# Mutating a minibinder against 8-oxo-dGTP diphosphatase

The target is 8-oxo-dGTP diphosphatase from Pseudomonadota.

Target sequence: MSKSKQSPVHVAVGVILDLDRRVLVSKRHIDSHQGGYWEFPGGKVEVGETVERALSREIKEELGLEILTAFPLQKITHEYHDKSVLLDVYLVASFTGEAMGLEGQAIKWQPLDSLAKSDFPAANAEIIKTLQLPEELTIMSDVSTLDK

Starting binder: MIELSLPDQNSEKGKKLVKFYEKVGNEMVDELIKLKKEYKAKGGSDSAEELQDKINKIYRKHFKKLKVDSEDSRFLFIQLVFAVMEVIDILFSN

Here is the predicted structure of the unmutated complex.
């Protein structure tokens, strides 16, 4: 009882991957909090809203994508001077549409092997570490039976 | 067969985790192959939306088995997703 707990700001974050091992990132507007950095798309979870709904809403508003399936990947608590933030990170397994910066923000499909933590806010550095992959992935060795 | 790896596979716990993610992945592939056979048997008449819905059900059915709560499990999960995405592309791209 000795201290009032301020609830963390709950933020839904989407890791959106393509077949070429790229992730979709957007640039924060220069005049916003932490402007000029790149970030993973998403936004604040509103009162009475599930994180999944917040993610879908924000991704559609920002990028014009319809999320079809997404799964929890990582939860990151980050402490700022005057608040804490909970990043609730989801991996988007499937989606439809073509990504466009619908709010005027720059967007790009960034190759995973070229992600630089210095281009992102400190809270996102753990996400970047999570996205490190081996240089080579081994997938199915024999796909010929798929066409029977 | 999906093959996954951890950067450091020295422990029995890590090896068992890899095997579990591979097992889930291979079960998914088996179900995707069955879906492809059903699609081919219909002459490819399902709409793209109907096919995608069936694929999404396979994702949800199998990924709910995974507890993605550690660095190792996150590393394996991302590999698994890329592997499954590639399999889907091979099976269902025209």
């Amino acid at each position: 009882m000795s201290k009032s707990k301020q609830s963390p700001v709950h933020v839904a974050v989407g890791v959106i991957l393509d077949l070429d091992r790229r992730v979709l990132v957007s640039k924060r507007h220069i005049d916003s909090h932490q402007g000029g950095y790149w970030e993973f798309p998403g936004g604040k979870v509103e009162v009475g809203e599930t994180v999944e709904r917040a993610l879908s809403r924000e991704i559609k508003e920002e990028l014009g994508l319809e999320i079809l399936t997404a799964f929890p990947l990582q939860k990151i608590t980050h402490e700022y001077h005057d608040k804490s933030v909970l990043l609730d990170v989801y991996l988007v397994a499937s989606f439809t549409g073509e990504a466009m910066g619908l709010e005027g923000q720059a967007i790009k499909w960034q190759p995973l092997d070229s992600l630089a933590k210095s281009d992102f806010p400190a809270a996102n550095a753990e996400i970047i570490k999570t996205l490190q992959l081996p240089e080579e992935l081994t997938i199915m060795s024999d796909v010929s039976t798929l066409d029977k | 067969m999906i093959e996954l790896s951890l950067p450091d596979q020295n422990s029995e716990k890590g090896k068992k985790l890899v095997k579990f993610y591979e097992k889930v992945g291979n079960e998914m592939v088996d179900e995707l192959i069955k879906l492809k056979k059903e699609y081919k048997a219909k002459g490819g008449s399902d709409s793209a939306e109907e096919l995608q819905d069936k694929i999404n059900k396979i994702y949800r059915k199998h990924f709910k088995k995974l507890k993605v709560d550690s660095e190792d499990s996150r590393f394996l999960f991302i590999q698994l997703v890329f592997a499954v995405m590639e399999v889907i592309d091979i099976l269902f791209s025209n």

All structures and outcomes here are computed predictions, plausible but untested by experiment.

## P7K

The first mutant puts lysine in place of P7, a binder loop residue with no lasting hold on the target. In the presence of P7K, predicted binding appears enhanced. K7 just grazes target Q132. Its long, polar side chain may help by reaching a surface that proline cannot, though so light a contact is a thin explanation. This mutant becomes the template.

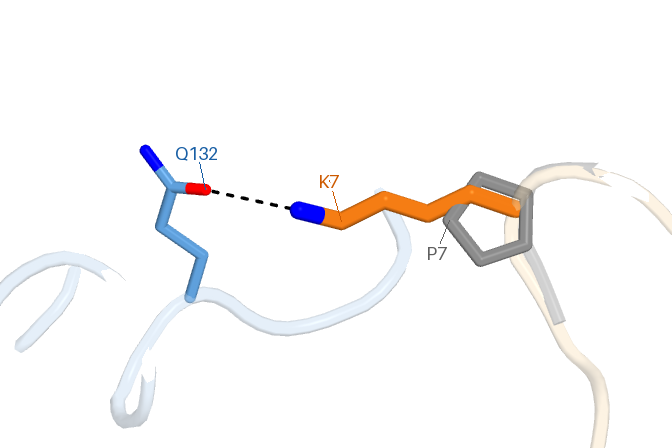
P7K beside target Q132, with the old side chain gray, the new one orange and the target residue blue. Only one of the repeated predictions is pictured each time, with dashes for its possible hydrogen bonds; a bond that most other predictions lack is treated as absent in the text.

## N56E/F63M/A83I

On binder helix 2, N56 hydrogen-bonds to target S94 and F63 rests on target F71; on helix 3, A83 meets target I139. Following these changes, the binder is predicted to bind about as strongly as before. All three replacements keep those partners, and E56 adds target L68 and a hydrogen bond to T69. Binder E3, meanwhile, loses a backbone hydrogen bond to target I139, so gains and losses may cancel. The template stays.

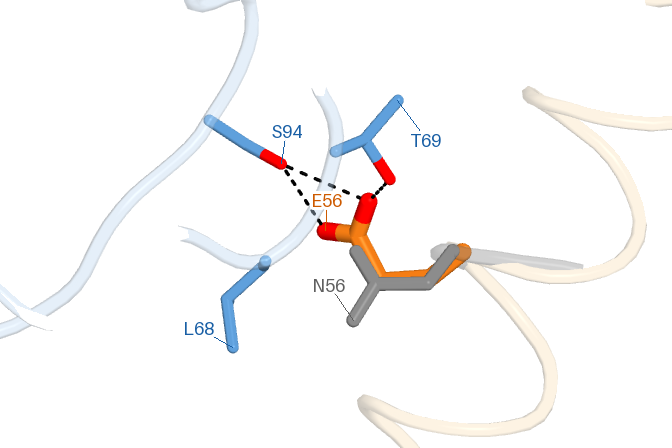
N56E with target L68, T69 and S94.

## R74T

R74, on binder helix 3, lies across target L73, Q74 and T130. The threonine mutant is classed as strongly affinity-reducing in the prediction. T74 reaches only L73. The likely problem is that a short, branched side chain cannot span from the target's strand to its helix, and threonine is also a poor helix former. R74 is kept.

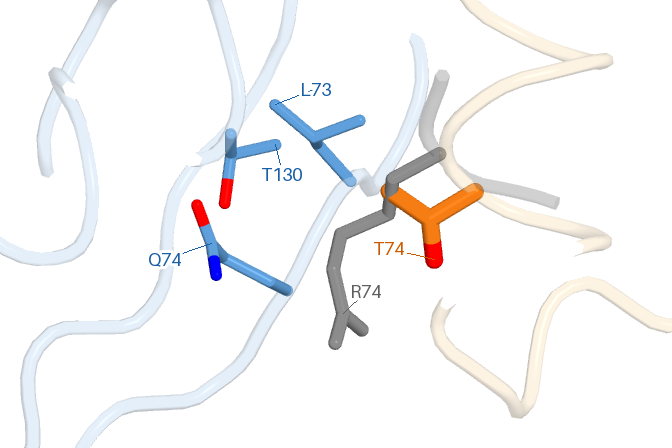
R74T with target L73, Q74 and T130.

## I78K

One turn along, binder I78 nestles against target L73, L131 and L133. The call for I78K is that predicted binding is sharply down. The binder can no longer be placed reliably, so there are no new contacts to read. Presumably it costs too much to bury a charge among leucines, and the change is discarded.

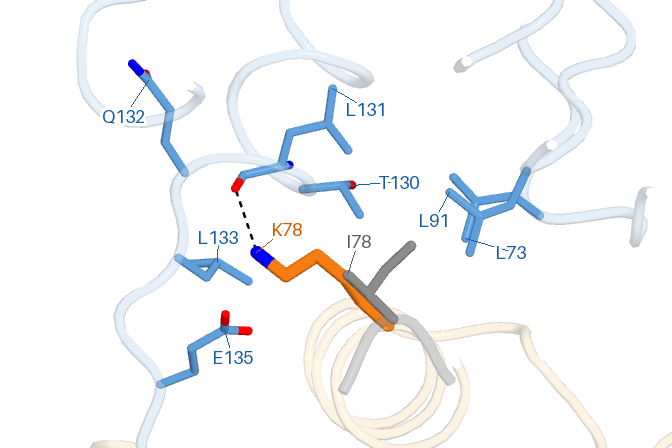
I78K with nearby target residues, including L73, L131 and L133.

## F75W/F82M/M85W

These changes run along binder helix 3, where F75 covers target L133 and P134, F82 meets target L17, R21, L112 and L133, and M85 touches target D18 and L19. With all three present, modelled binding appears greatly diminished. No dependable arrangement of the complex emerges. The tryptophans may crowd the interface, or methionine may fill the F82 site poorly, but these effects cannot be separated. None is carried forward.

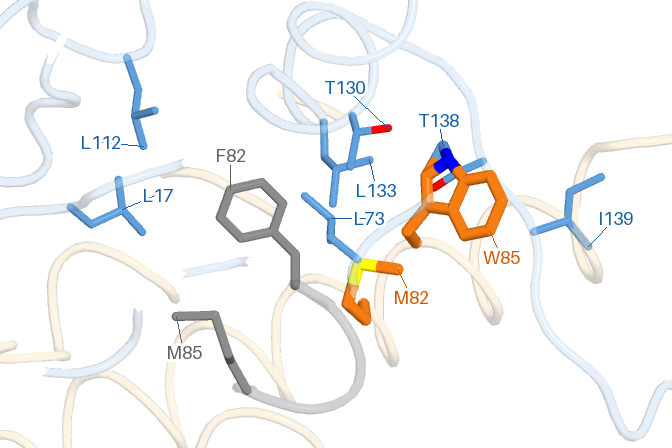
F82M and M85W with target residues including L17, L112, L133 and I139.

## E86R

In the template, E86 on helix 3 only brushes target L19. Following E86R, the binder is expected to hold the target about as well as before. Arginine brushes the same leucine, and the indifference to a reversed charge suggests that no important ion pair is involved. The template keeps E86.

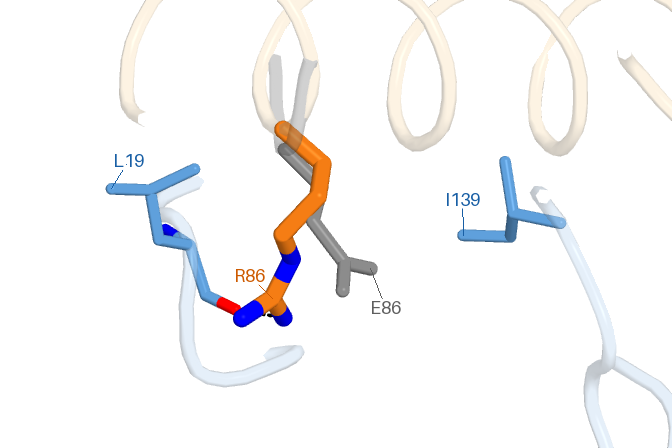
E86R near target L19 and I139.

## L91I

Binder L91, near the end of helix 3, leans on target L146. Its isoleucine mutant comes out as affinity-neutral in the prediction. I91 keeps that contact, and binder K36 gains a hydrogen bond to the backbone of target D147 without evident benefit. Side-chain shape seems to matter little here, and the template is unchanged.

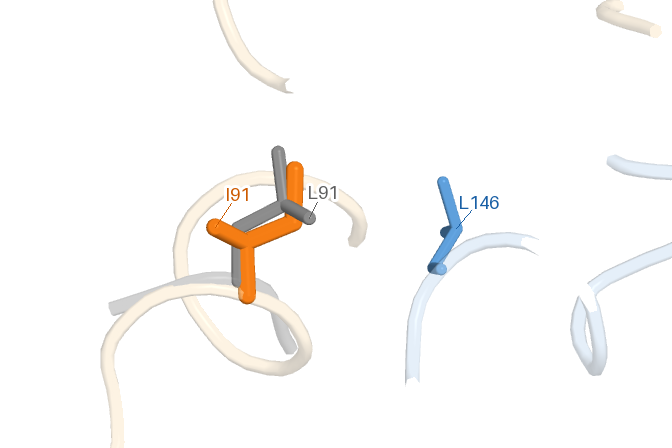
L91I against target L146.

## F75M

This mutant changes only binder F75, whose ring lies over target L133 and P134. For F75M, the call is that computed binding is flat. Methionine retains P134 but not L133, while binder K7 picks up a hydrogen bond to the backbone of target Q132. The ring appears dispensable, but with nothing gained, F75 stays.

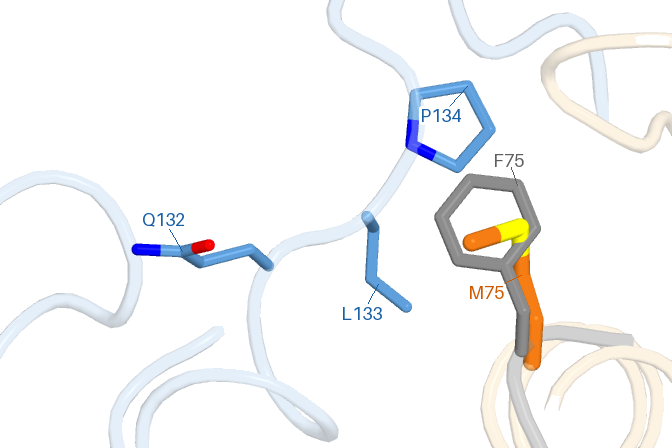
F75M with target Q132, L133 and P134.

## Y59M/A83I/E86Q

Y59, on binder helix 2, sits against target F71 and A93; on helix 3, A83 touches target I139 and E86 skims target L19. In the presence of Y59M/A83I/E86Q, predicted binding appears enhanced. M59 now contacts target T69, and I83 contacts target L137. Q86 hydrogen-bonds to the backbone of target L19 and lies against both L19 and I139. Binder V81 and F82 also gain target A93 and L19, respectively, although the binder's N-terminus loses backbone hydrogen bonds.

Glutamine can donate a hydrogen bond where glutamate cannot, and being neutral, it may suit these hydrophobic neighbours better than glutamate or arginine. Still, no change is isolated, and A83I also appeared in a neutral combination. All three enter the new template, alongside P7K.

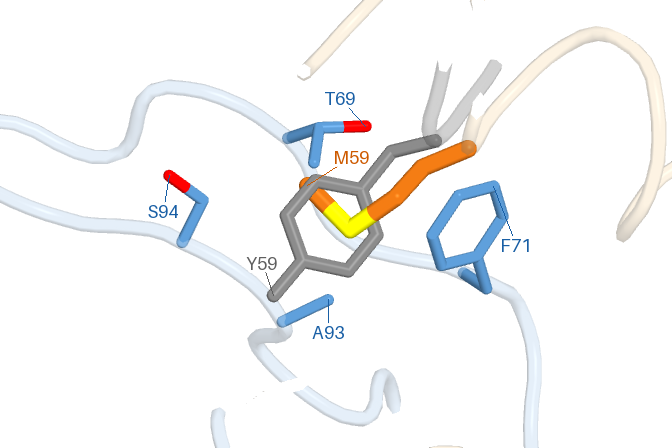
Y59M with target T69, F71, A93 and S94.

## K36N

K36, on binder helix 1, makes glancing contact with target D147. Following K36N, modelled binding is about as strong as before. Asparagine finds no steady partner, and binder Q86 loses its packing against target L19. The lysine probably contributes little at this edge. The change is not adopted.

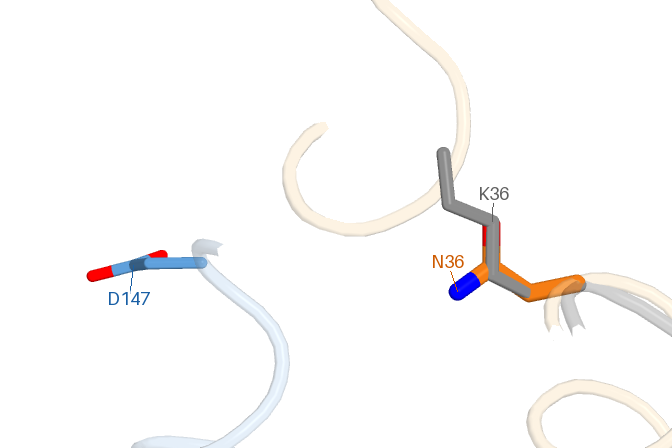
K36N near target D147.

## N56I/R74K/F75D

Binder N56 hydrogen-bonds to target S94, R74 spans target L73, Q74 and T130, and F75 now rests on target Q132 and P134. The predicted classification for this triple mutant is affinity-neutral. I56 trades the hydrogen bond for packing against target L68 and T69, and D75 lies by target L133 and P134. K74 keeps all of arginine's partners, which threonine could not, supporting the idea that position 74 needs reach and perhaps positive charge. The template stands.

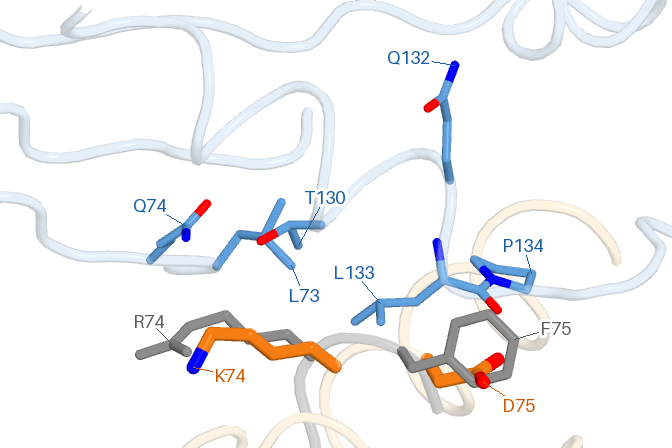
R74K and F75D with target residues including L73, Q74, T130 and P134.

## E3T/I78M/L91N

Binder E3 touches target T138 from the N-terminal loop, I78 sits among target L73, T130, L131 and L133, and binder L91 meets target V143. Here the call is that predicted binding is level. T3 and N91 make only faint contacts, suggesting that both positions are peripheral. M78 settles against target L73, L91 and L131. Methionine is flexible like lysine but uncharged, so this site probably cares more about hydrophobicity than exact shape. The template is retained.

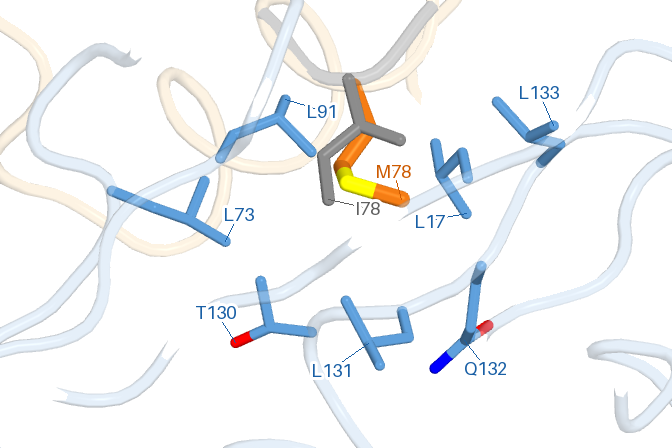
I78M among target residues including L73, L91, L131 and L133.

## M1L/E3P/F77E

Binder M1 grazes target T138 and D142, E3 rests on target T138, and F77 on helix 3 presses against target F71 and L91. With these changes present, computed binding appears diminished. L1 and P3 only skim the target. E77 keeps target L91 but loses F71, and binder K7 and Q52 lose their hydrogen bonds to the target. A carboxylate on a hydrophobic strand surface is the likeliest cause, though the N-terminal changes may contribute. The mutant is dropped.

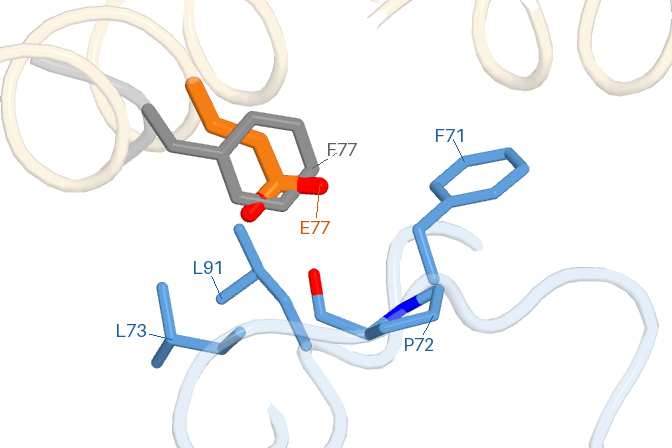
F77E with target F71, P72, L73 and L91.

## F77L

Now binder F77 alone changes, putting leucine where the ring meets target F71 and L91. Following F77L, the binder is predicted to bind about as tightly as the template. L77 contacts target L73 and L91. Like glutamate, it gives up F71, which suggests that staying nonpolar matters more than that particular contact. F77 remains in the template.

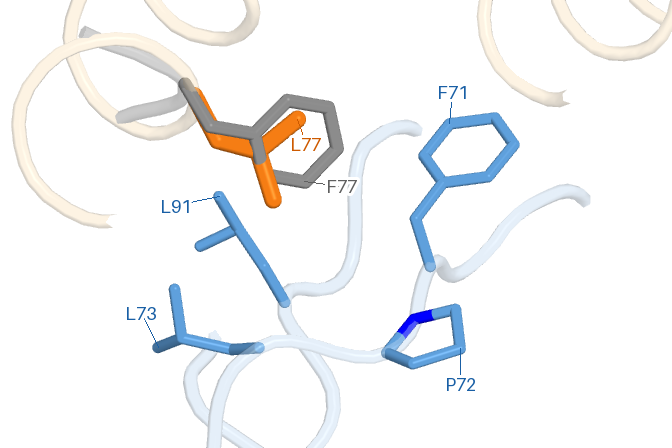
F77L with target F71, P72, L73 and L91.

## N56D/F63R/F82A

Binder N56 bonds to target S94, F63 lies on target F71, and F82 fits among target L19, R21, L133 and L137. The prediction classes this mutant as severely affinity-reducing. It yields no trustworthy binding geometry. Alanine probably leaves a cavity at 82, and arginine brings charge to a nonpolar contact at 63. Both mutants that replace F82 fare very badly, but neither isolates it. These changes are rejected.

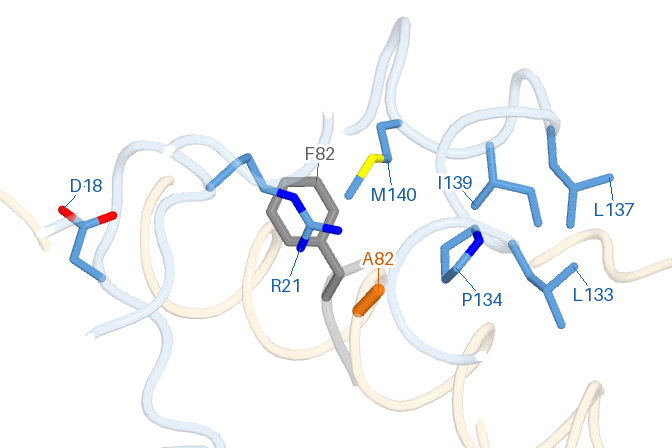
F82A with target residues including R21, L133 and L137.

## P7K/Y59M/A83I/E86Q

The best design is the standing template, P7K/Y59M/A83I/E86Q. It is predicted to bind far better than the starting binder, with a confidently modelled interface.

Final binder: MIELSLKDQNSEKGKKLVKFYEKVGNEMVDELIKLKKEYKAKGGSDSAEELQDKINKIMRKHFKKLKVDSEDSRFLFIQLVFIVMQVIDILFSN

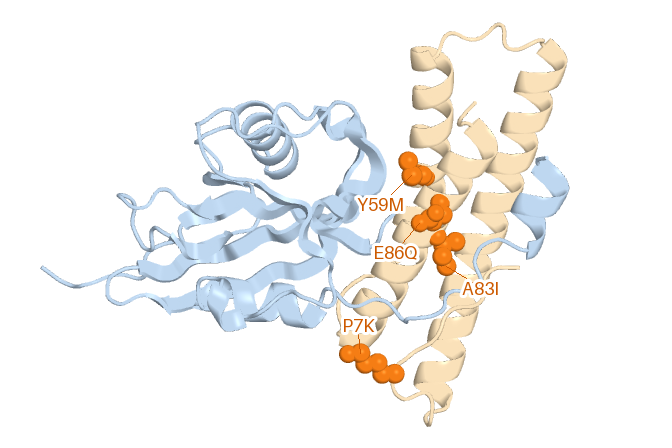
The final complex, with the target pale blue, the binder pale orange and the side chains changed from the start as orange spheres.

The predictions favor a hydrophobic face on binder helix 3, laid over target L73, L91 and the loop from L131 to I139. Binder position 78 suits isoleucine or methionine, 77 suits phenylalanine or leucine, and 82 is safest as phenylalanine. Position 74 calls for a long side chain, arginine or lysine. Helix 2 supports this face by covering target T69 and F71 and hydrogen-bonding to target S94.

Around that core, the predictions favor binder K7 and the combination of M59, I83 and Q86, while positions 3, 36, 56, 75 and 91 accept at least some substitutions. They argue against charge at 78 and probably 77, a short residue at 74, and combinations that remove F82 while adding bulk or charge elsewhere in the interface.